Fitting a minibinder to a greasy, arginine-lined surface

A site that mixes exposed hydrocarbon with positive charge poses an awkward chemical problem: a binder has to cover the greasy parts without stripping the charged groups of water and leaving them unpaired. The target here, an SRPBCC family protein, presented such a site, with nonpolar loops beside a helix bearing several arginines. All structures and effects on binding described here were computed, and none was measured.

Target sequence: MFRIHVERVLEKDIESVFKAISDHARYSRFPGVSKSLLIEEGRGEKNGTGALRIIGAGRLELTERITRFERPNRMHYQIEKSSPFAVQHTKGEIVLKPEGEQTRVTWVSEGHVQVPLLGGVMDRLAERSFSRAFNSLLKSIDRL

The starting binder, a helical protein of 63 residues: QSTREKIKRIAKRIVARYKEKNPSVNEEDYLIILYFIDEDDLEEFEREFARILDRIEEEEDER

Predicted complex (target, then binder):
């Protein structure tokens, strides 16, 4: 099982941070993201619950459904499809809390990379790679 | 010979043994793993791949 947990305090206010995190079509502005598409709009809000996005990083492509959306504090998502490897995704959660003029962001993703013989190694690689990627993405939001 | 090349050779041996029983497996899909390993992590992941290969070879010797 991979268990990714990134926590960071950003200098921007919670509404600005949530807007950046929920802007599915513009994720390719973040480091390491080569593709970002909103392919189905959500209910209520365009980027909200029910939205379906494609996020690409090199040859990795993730199709993700937004499953919970509570502006400005919480967004949940589920990987529904992934290429080139299948992922059993059990948790995808981004939670924001105001801390004065700053915002604390907690990003959790859990699952298992389904690769015969190598699933354990792939889970450890996912933990390292996505922990770095999530942290870099959050750092870049402070510079928007 | 670089650490990334060592990992590639180990991964090829692992996949080759898996393909003997599962011929539809695409070796190229496994080898793309190498492009996701950051330079700082190469030695750690070399050890992980080596451990997997050693276990497979141990199981073969027990037969």
């Amino acid at each position: 099982m991979f268990r990714i947990h990134v926590e960071r305090v950003l200098e921007k206010d919670i509404e600005s941070v949530f807007k950046a995190i929920s802007d599915h079509a513009r994720y390719s502005r973040f480091p390491g993201v080569s593709k970002s598409l909103l392919i189905e709009e959500g209910r209520g809000e365009k980027n909200g619950t029910g939205a379906l996005r494609i996020i690409g990083a090199g040859r990795l492509e993730l199709t993700e459904r937004i499953t919970r959306f509570e502006r400005p504090n919480r967004m949940h998502y589920q990987i529904e499809k992934s290429s080139p490897f299948a992922v059993q995704h059990t948790k995808g959660e981004i939670v924001l809390k105001p801390e004065g003029e700053q915002t604390r962001v907690t990003w959790v993703s859990e699952g298992h990379v389904q690769v015969p013989l190598l699933g354990g190694v792939m889970d450890r690689l996912a933990e390292r790679s996505f922990s770095r990627a999530f942290n870099s993405l959050l750092k870049s939001i402070d510079r928007l | 010979q670089s650490t990334r090349e060592k990992i590639k050779r180990i991964a090829k041996r692992i996949v080759a043994r898996y393909k003997e029983k599962n011929p539809s497996v695409n070796e190229e899909d496994y080898l793309i793993i190498l492009y996701f390993i950051d330079e700082d992590d190469l030695e750690e992941f070399e050890r992980e791949f080596a451990r997997i290969l050693d276990r497979i070879e141990e199981e073969e010797d027990e037969r």

On the target, the site comprised R59 and L60 on a strand, the P84–F85 and Q114–L118 loops, and the helix from V121 to R132. All other residues named below belong to the binder. Each mutant was made from the best design so far and compared with it, and only improvements were carried forward.

The first mutant combined F45→L and I52→T in the binder's third helix, and predicted affinity fell. F45 had rested against the target's V121, R124 and L125, and I52 against L118 and V121. The mutant could not be placed reliably, so lost hydrophobic coverage is only a plausible explanation.

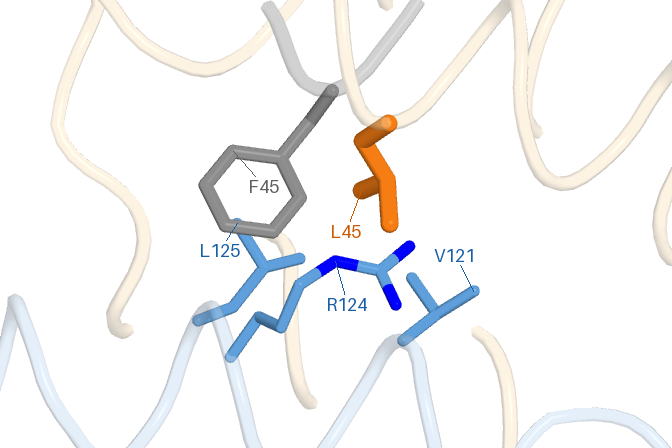
F45→L beside target V121, R124 and L125, with the old side chain gray, the new one orange and target residues blue. Throughout, dashed lines are the polar contacts of just the one model drawn; only those that persist from model to model count as bonds in the text.

Y30→R with D38→N was predicted to be very harmful. Y30, in the second helix, had covered the target's V115 and L118, while D38, in the following loop, formed a salt bridge with R132. No dependable pose emerged, but adding a positive charge and removing a negative one probably suited this arginine-rich site poorly.

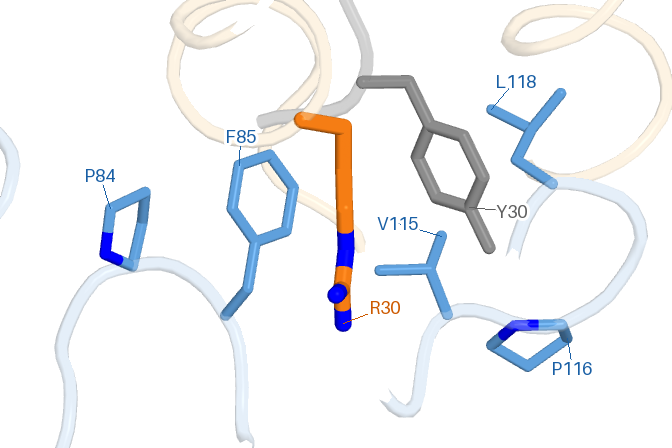
Y30→R with target P84, F85, V115, P116 and L118.

Together, I14→A and I33→M were predicted to destabilize the complex. In the first helix, alanine gave up the contact with target L118 and only grazed L117. Methionine kept position 33 against F85 and M122 and also reached L118, which apparently did not compensate, though either mutation could have been responsible.

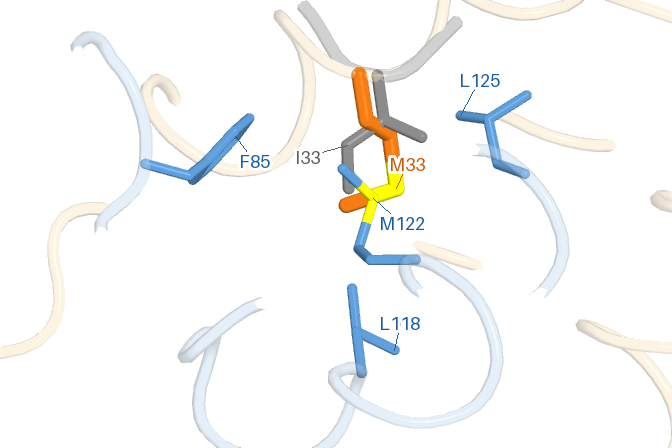
I33→M among target F85, L118, M122 and L125.

With I32→L and D41→S, predicted affinity dropped. Leucine stayed against target R59 and added P84. In the third helix, D41's salt bridges to R128 and R132 gave way to a serine hydrogen bond with R128, making lost charge pairing the likelier cause.

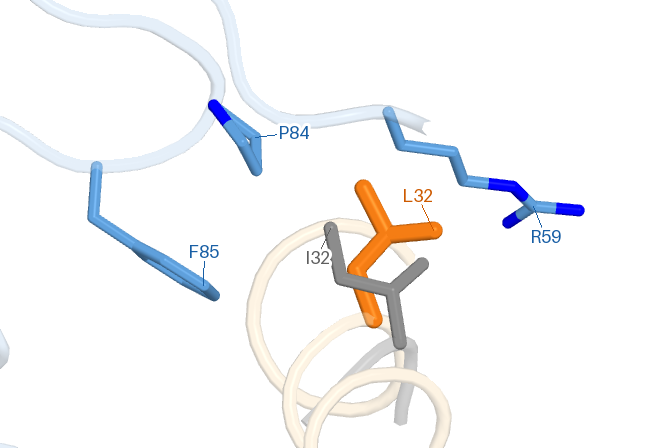
I32→L near target R59, P84 and F85.

Next came A11→L and D29→Y, and predicted affinity rose sharply. The direct contacts hardly explained it: L11, in the first helix, just brushed target L118, and Y29, in the second, just brushed F85. Elsewhere, Y30 gained a hydrogen bond to the backbone of target P116, and Y35 and F36 replaced I32 against R59. The pair may have helped the second helix settle against the target. Both mutations were kept.

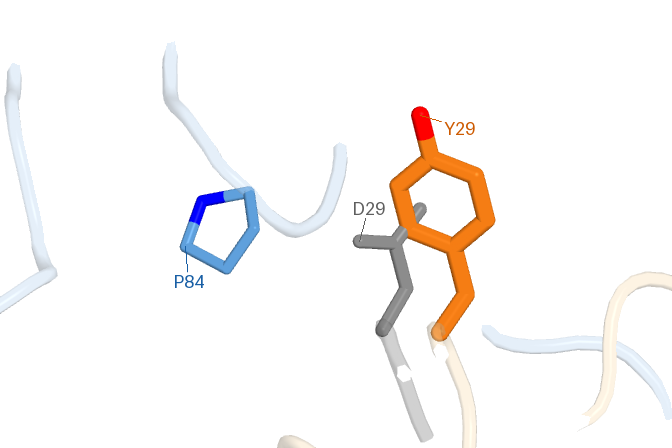
D29→Y beside target P84.

Y35→F plus D38→S was predicted to destabilize the complex greatly. Without its hydroxyl, residue 35 no longer held steady contact with target R59, and F36 left R59 too. Serine reduced the salt bridge with R132 to a hydrogen bond. Weaker engagement of both arginines could account for the result.

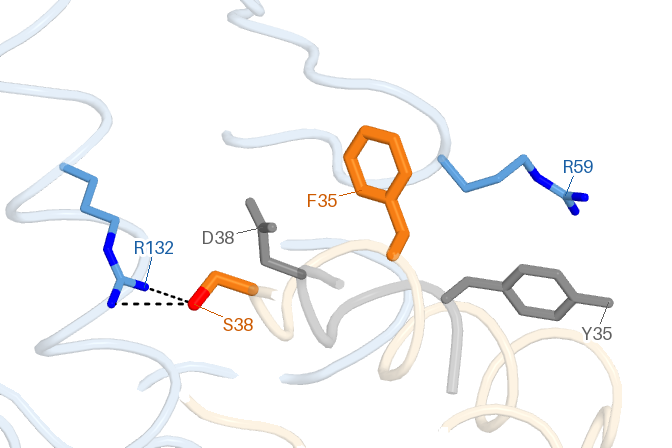
D38→S and Y35→F with target R59 and R132.

The pairing of Y18→L and I52→V was predicted to be harmless, but offered no gain and was not kept. In the first helix, L18 held on to target L117 while losing P116, and V52 retained L118 while trading V121 for L117. Smaller nonpolar side chains seemed adequate around this loop.

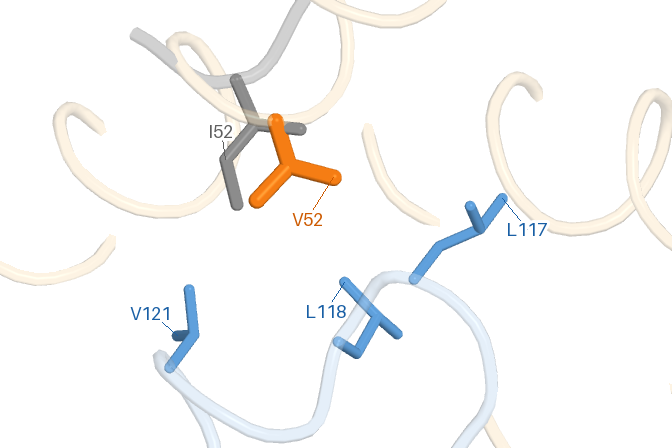
I52→V with target L117, L118 and V121.

Predicted affinity fell when I14→F was combined with I32→V. Phenylalanine made fuller contact with the target's L117 and L118, and valine added P84 to its contact with F85. These contacts did not explain the loss, a reminder that touching more surface need not mean fitting better.

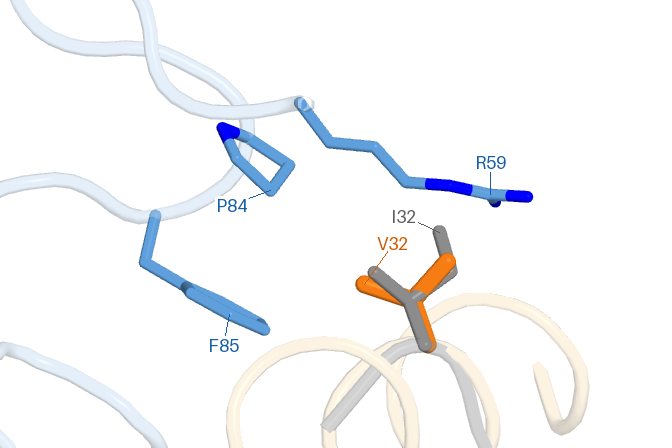
I32→V alongside target R59, P84 and F85.

The triple mutant F36→L, D41→E and F45→L was predicted to be severely harmful. From the second helix, F36 had spanned the target's R59, L60, P84 and F85, whereas leucine retained only F85. L45 merely skimmed V121 and L125, and E41, despite keeping its charge, lost the salt bridges to R128 and R132. Broad rings and an acid of suitable length may all have mattered.

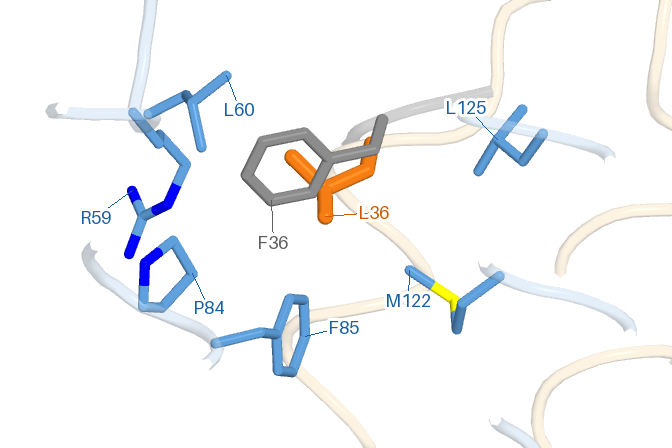
F36→L among target R59, L60, P84, F85, M122 and L125.

I14→L, I37→A and D41→V together lowered predicted affinity. Position 14 stayed marginal to the interface. In the binder's loop, alanine only grazed target L125, where isoleucine had sat firmly, and valine touched R128 but could form no salt bridges. Lost packing and lost charge were both plausible costs.

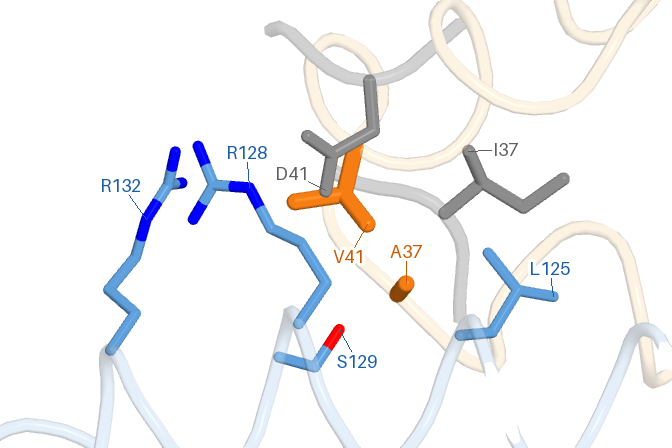
D41→V and I37→A with target L125, R128, S129 and R132.

For I37→P with E44→Q, the prediction was a steep fall in affinity. Proline still lay against target L125, while glutamine, in the third helix, turned a salt bridge with R128 into a hydrogen bond. Those changes looked modest for so large an effect, so proline may also have constrained the binder's loop unfavorably.

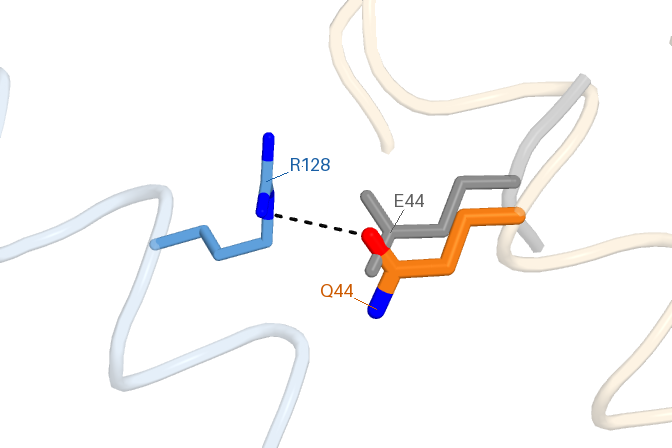
E44→Q beside target R128.

Y35→D and E60→D were predicted to stabilize the complex. D35 preserved the tyrosine's contact with target R59 and added a salt bridge to it. The binder's residue 60, in the third helix, had no lasting target contact in either form, so the new charge pair was the likelier source of the gain. Both mutations entered the best design so far.

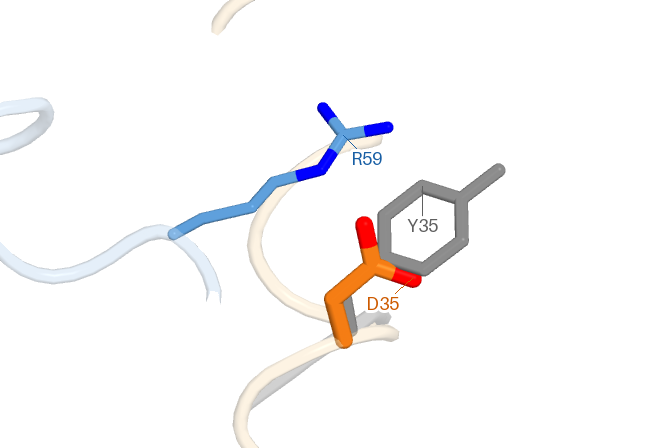
Y35→D beside target R59.

A mutant carrying Y18→H and F49→Y was predicted to be strongly destabilizing. Histidine kept target L117 and lost P116, as leucine had done without evident penalty, while Y49, in the third helix, still met L118 and V121. Contacts alone therefore said little. The cost may have come from placing polar groups in greasy surroundings.

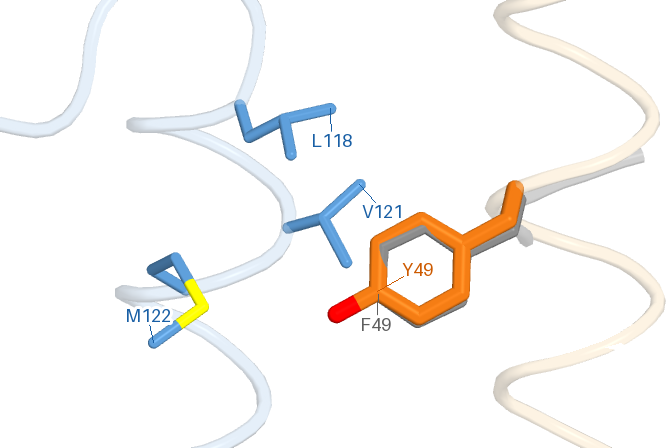
F49→Y with target L118, V121 and M122.

The combination of I32→Q, D40→E and E48→Q was predicted to be helpful. In the third helix, D40 had scarcely reached target R132, whereas the longer glutamate lay against it and formed a salt bridge. Residue 32 shifted from R59 and F85 to P84. Q48 kept V121 but gave up the bridge to R124, and E44 lost its bridge to R128. The new pairing with R132 may have outweighed these losses, although it was not tested alone. All three mutations were carried forward.

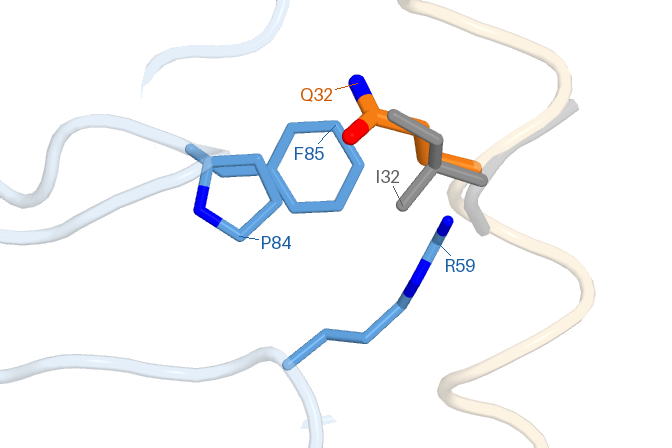
I32→Q near target R59, P84 and F85.

With L11→M, Y30→W and Q32→T, predicted affinity fell a long way. Tryptophan spread over the target's P116, L117 and L118, but lost V115 and the hydrogen bond to the P116 backbone. M11 had no steady contact, and T32 exchanged P84 for glancing touches on R59 and F85. Tyrosine's particular fit to the loop may have been the main loss.

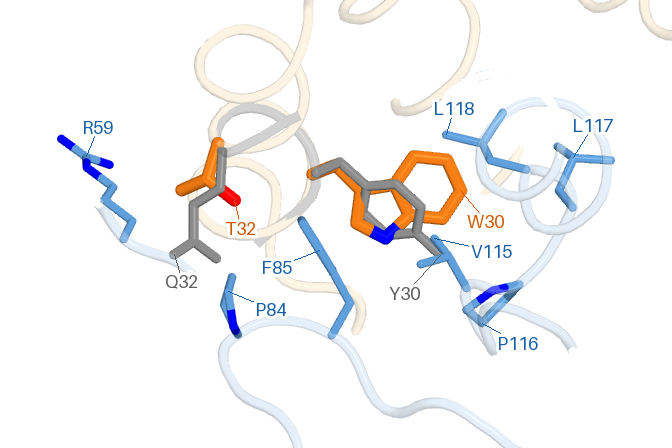
Y30→W and Q32→T with target R59, P84, F85 and V115 through L118.

R9→D and N26→S left predicted affinity essentially unchanged and were not adopted. Neither position, in the first helix and the loop after it, made steady target contact before or after. E44 regained its salt bridge with target R128 and D41 packed less closely against that arginine, with no apparent net benefit.

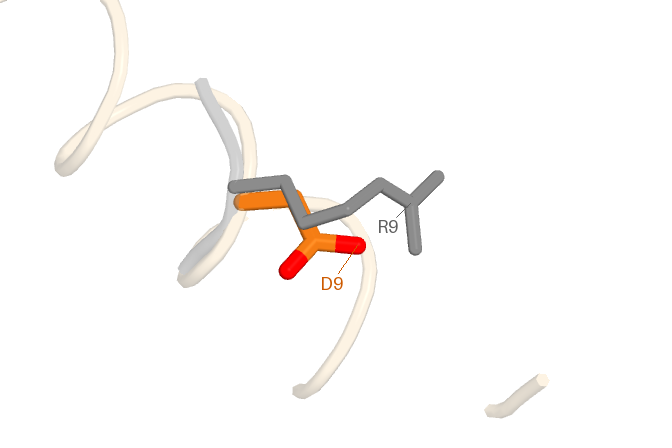
R9→D, with no target residue close enough to be drawn.

The best design overall carried A11→L, D29→Y, I32→Q, Y35→D, D40→E, E48→Q and E60→D. Its predicted affinity was far above that of the start, and its interface was modelled with confidence.

Final sequence: QSTREKIKRILKRIVARYKEKNPSVNEEYYLQILDFIDEEDLEEFERQFARILDRIEEEDDER

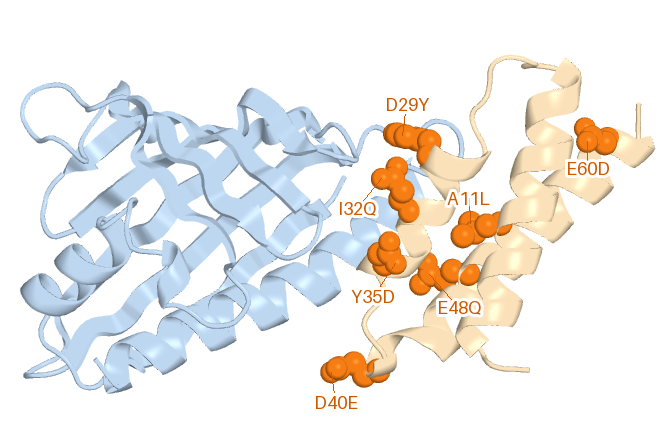
The whole final complex, with the target pale blue, the binder pale orange and side chains that differ from the start as orange spheres.

Against this target, the predictions favored a hydrophobic center bordered by well-placed acids, though mutations always came in groups and each position's role remains an inference. Aromatic side chains carried much of the center: Y29 on target F85 and V115, Y30 on V115 and L118 with a hydrogen bond to the P116 backbone, F36 across the strand and the P84–F85 loop, and F45 and F49 along the target helix. I33 and I37 supplied aliphatic packing, while positions 18 and 52 accepted smaller nonpolar residues. The favored design also had leucine at 11 and isoleucine at 14, despite their slight contact with the target.

Around that center, the predictions favored D35 facing target R59, D38 and E40 facing R132, and the short acid D41 between R128 and R132. The salt bridges from positions 44 and 48 appeared more dispensable, and negative charge added away from the site brought no evident gain. They disfavored mutants that neutralized 38 or 41, shrank F36 or F45, replaced Y30, put alanine or proline at 37, or added a hydroxyl at 49 or 52.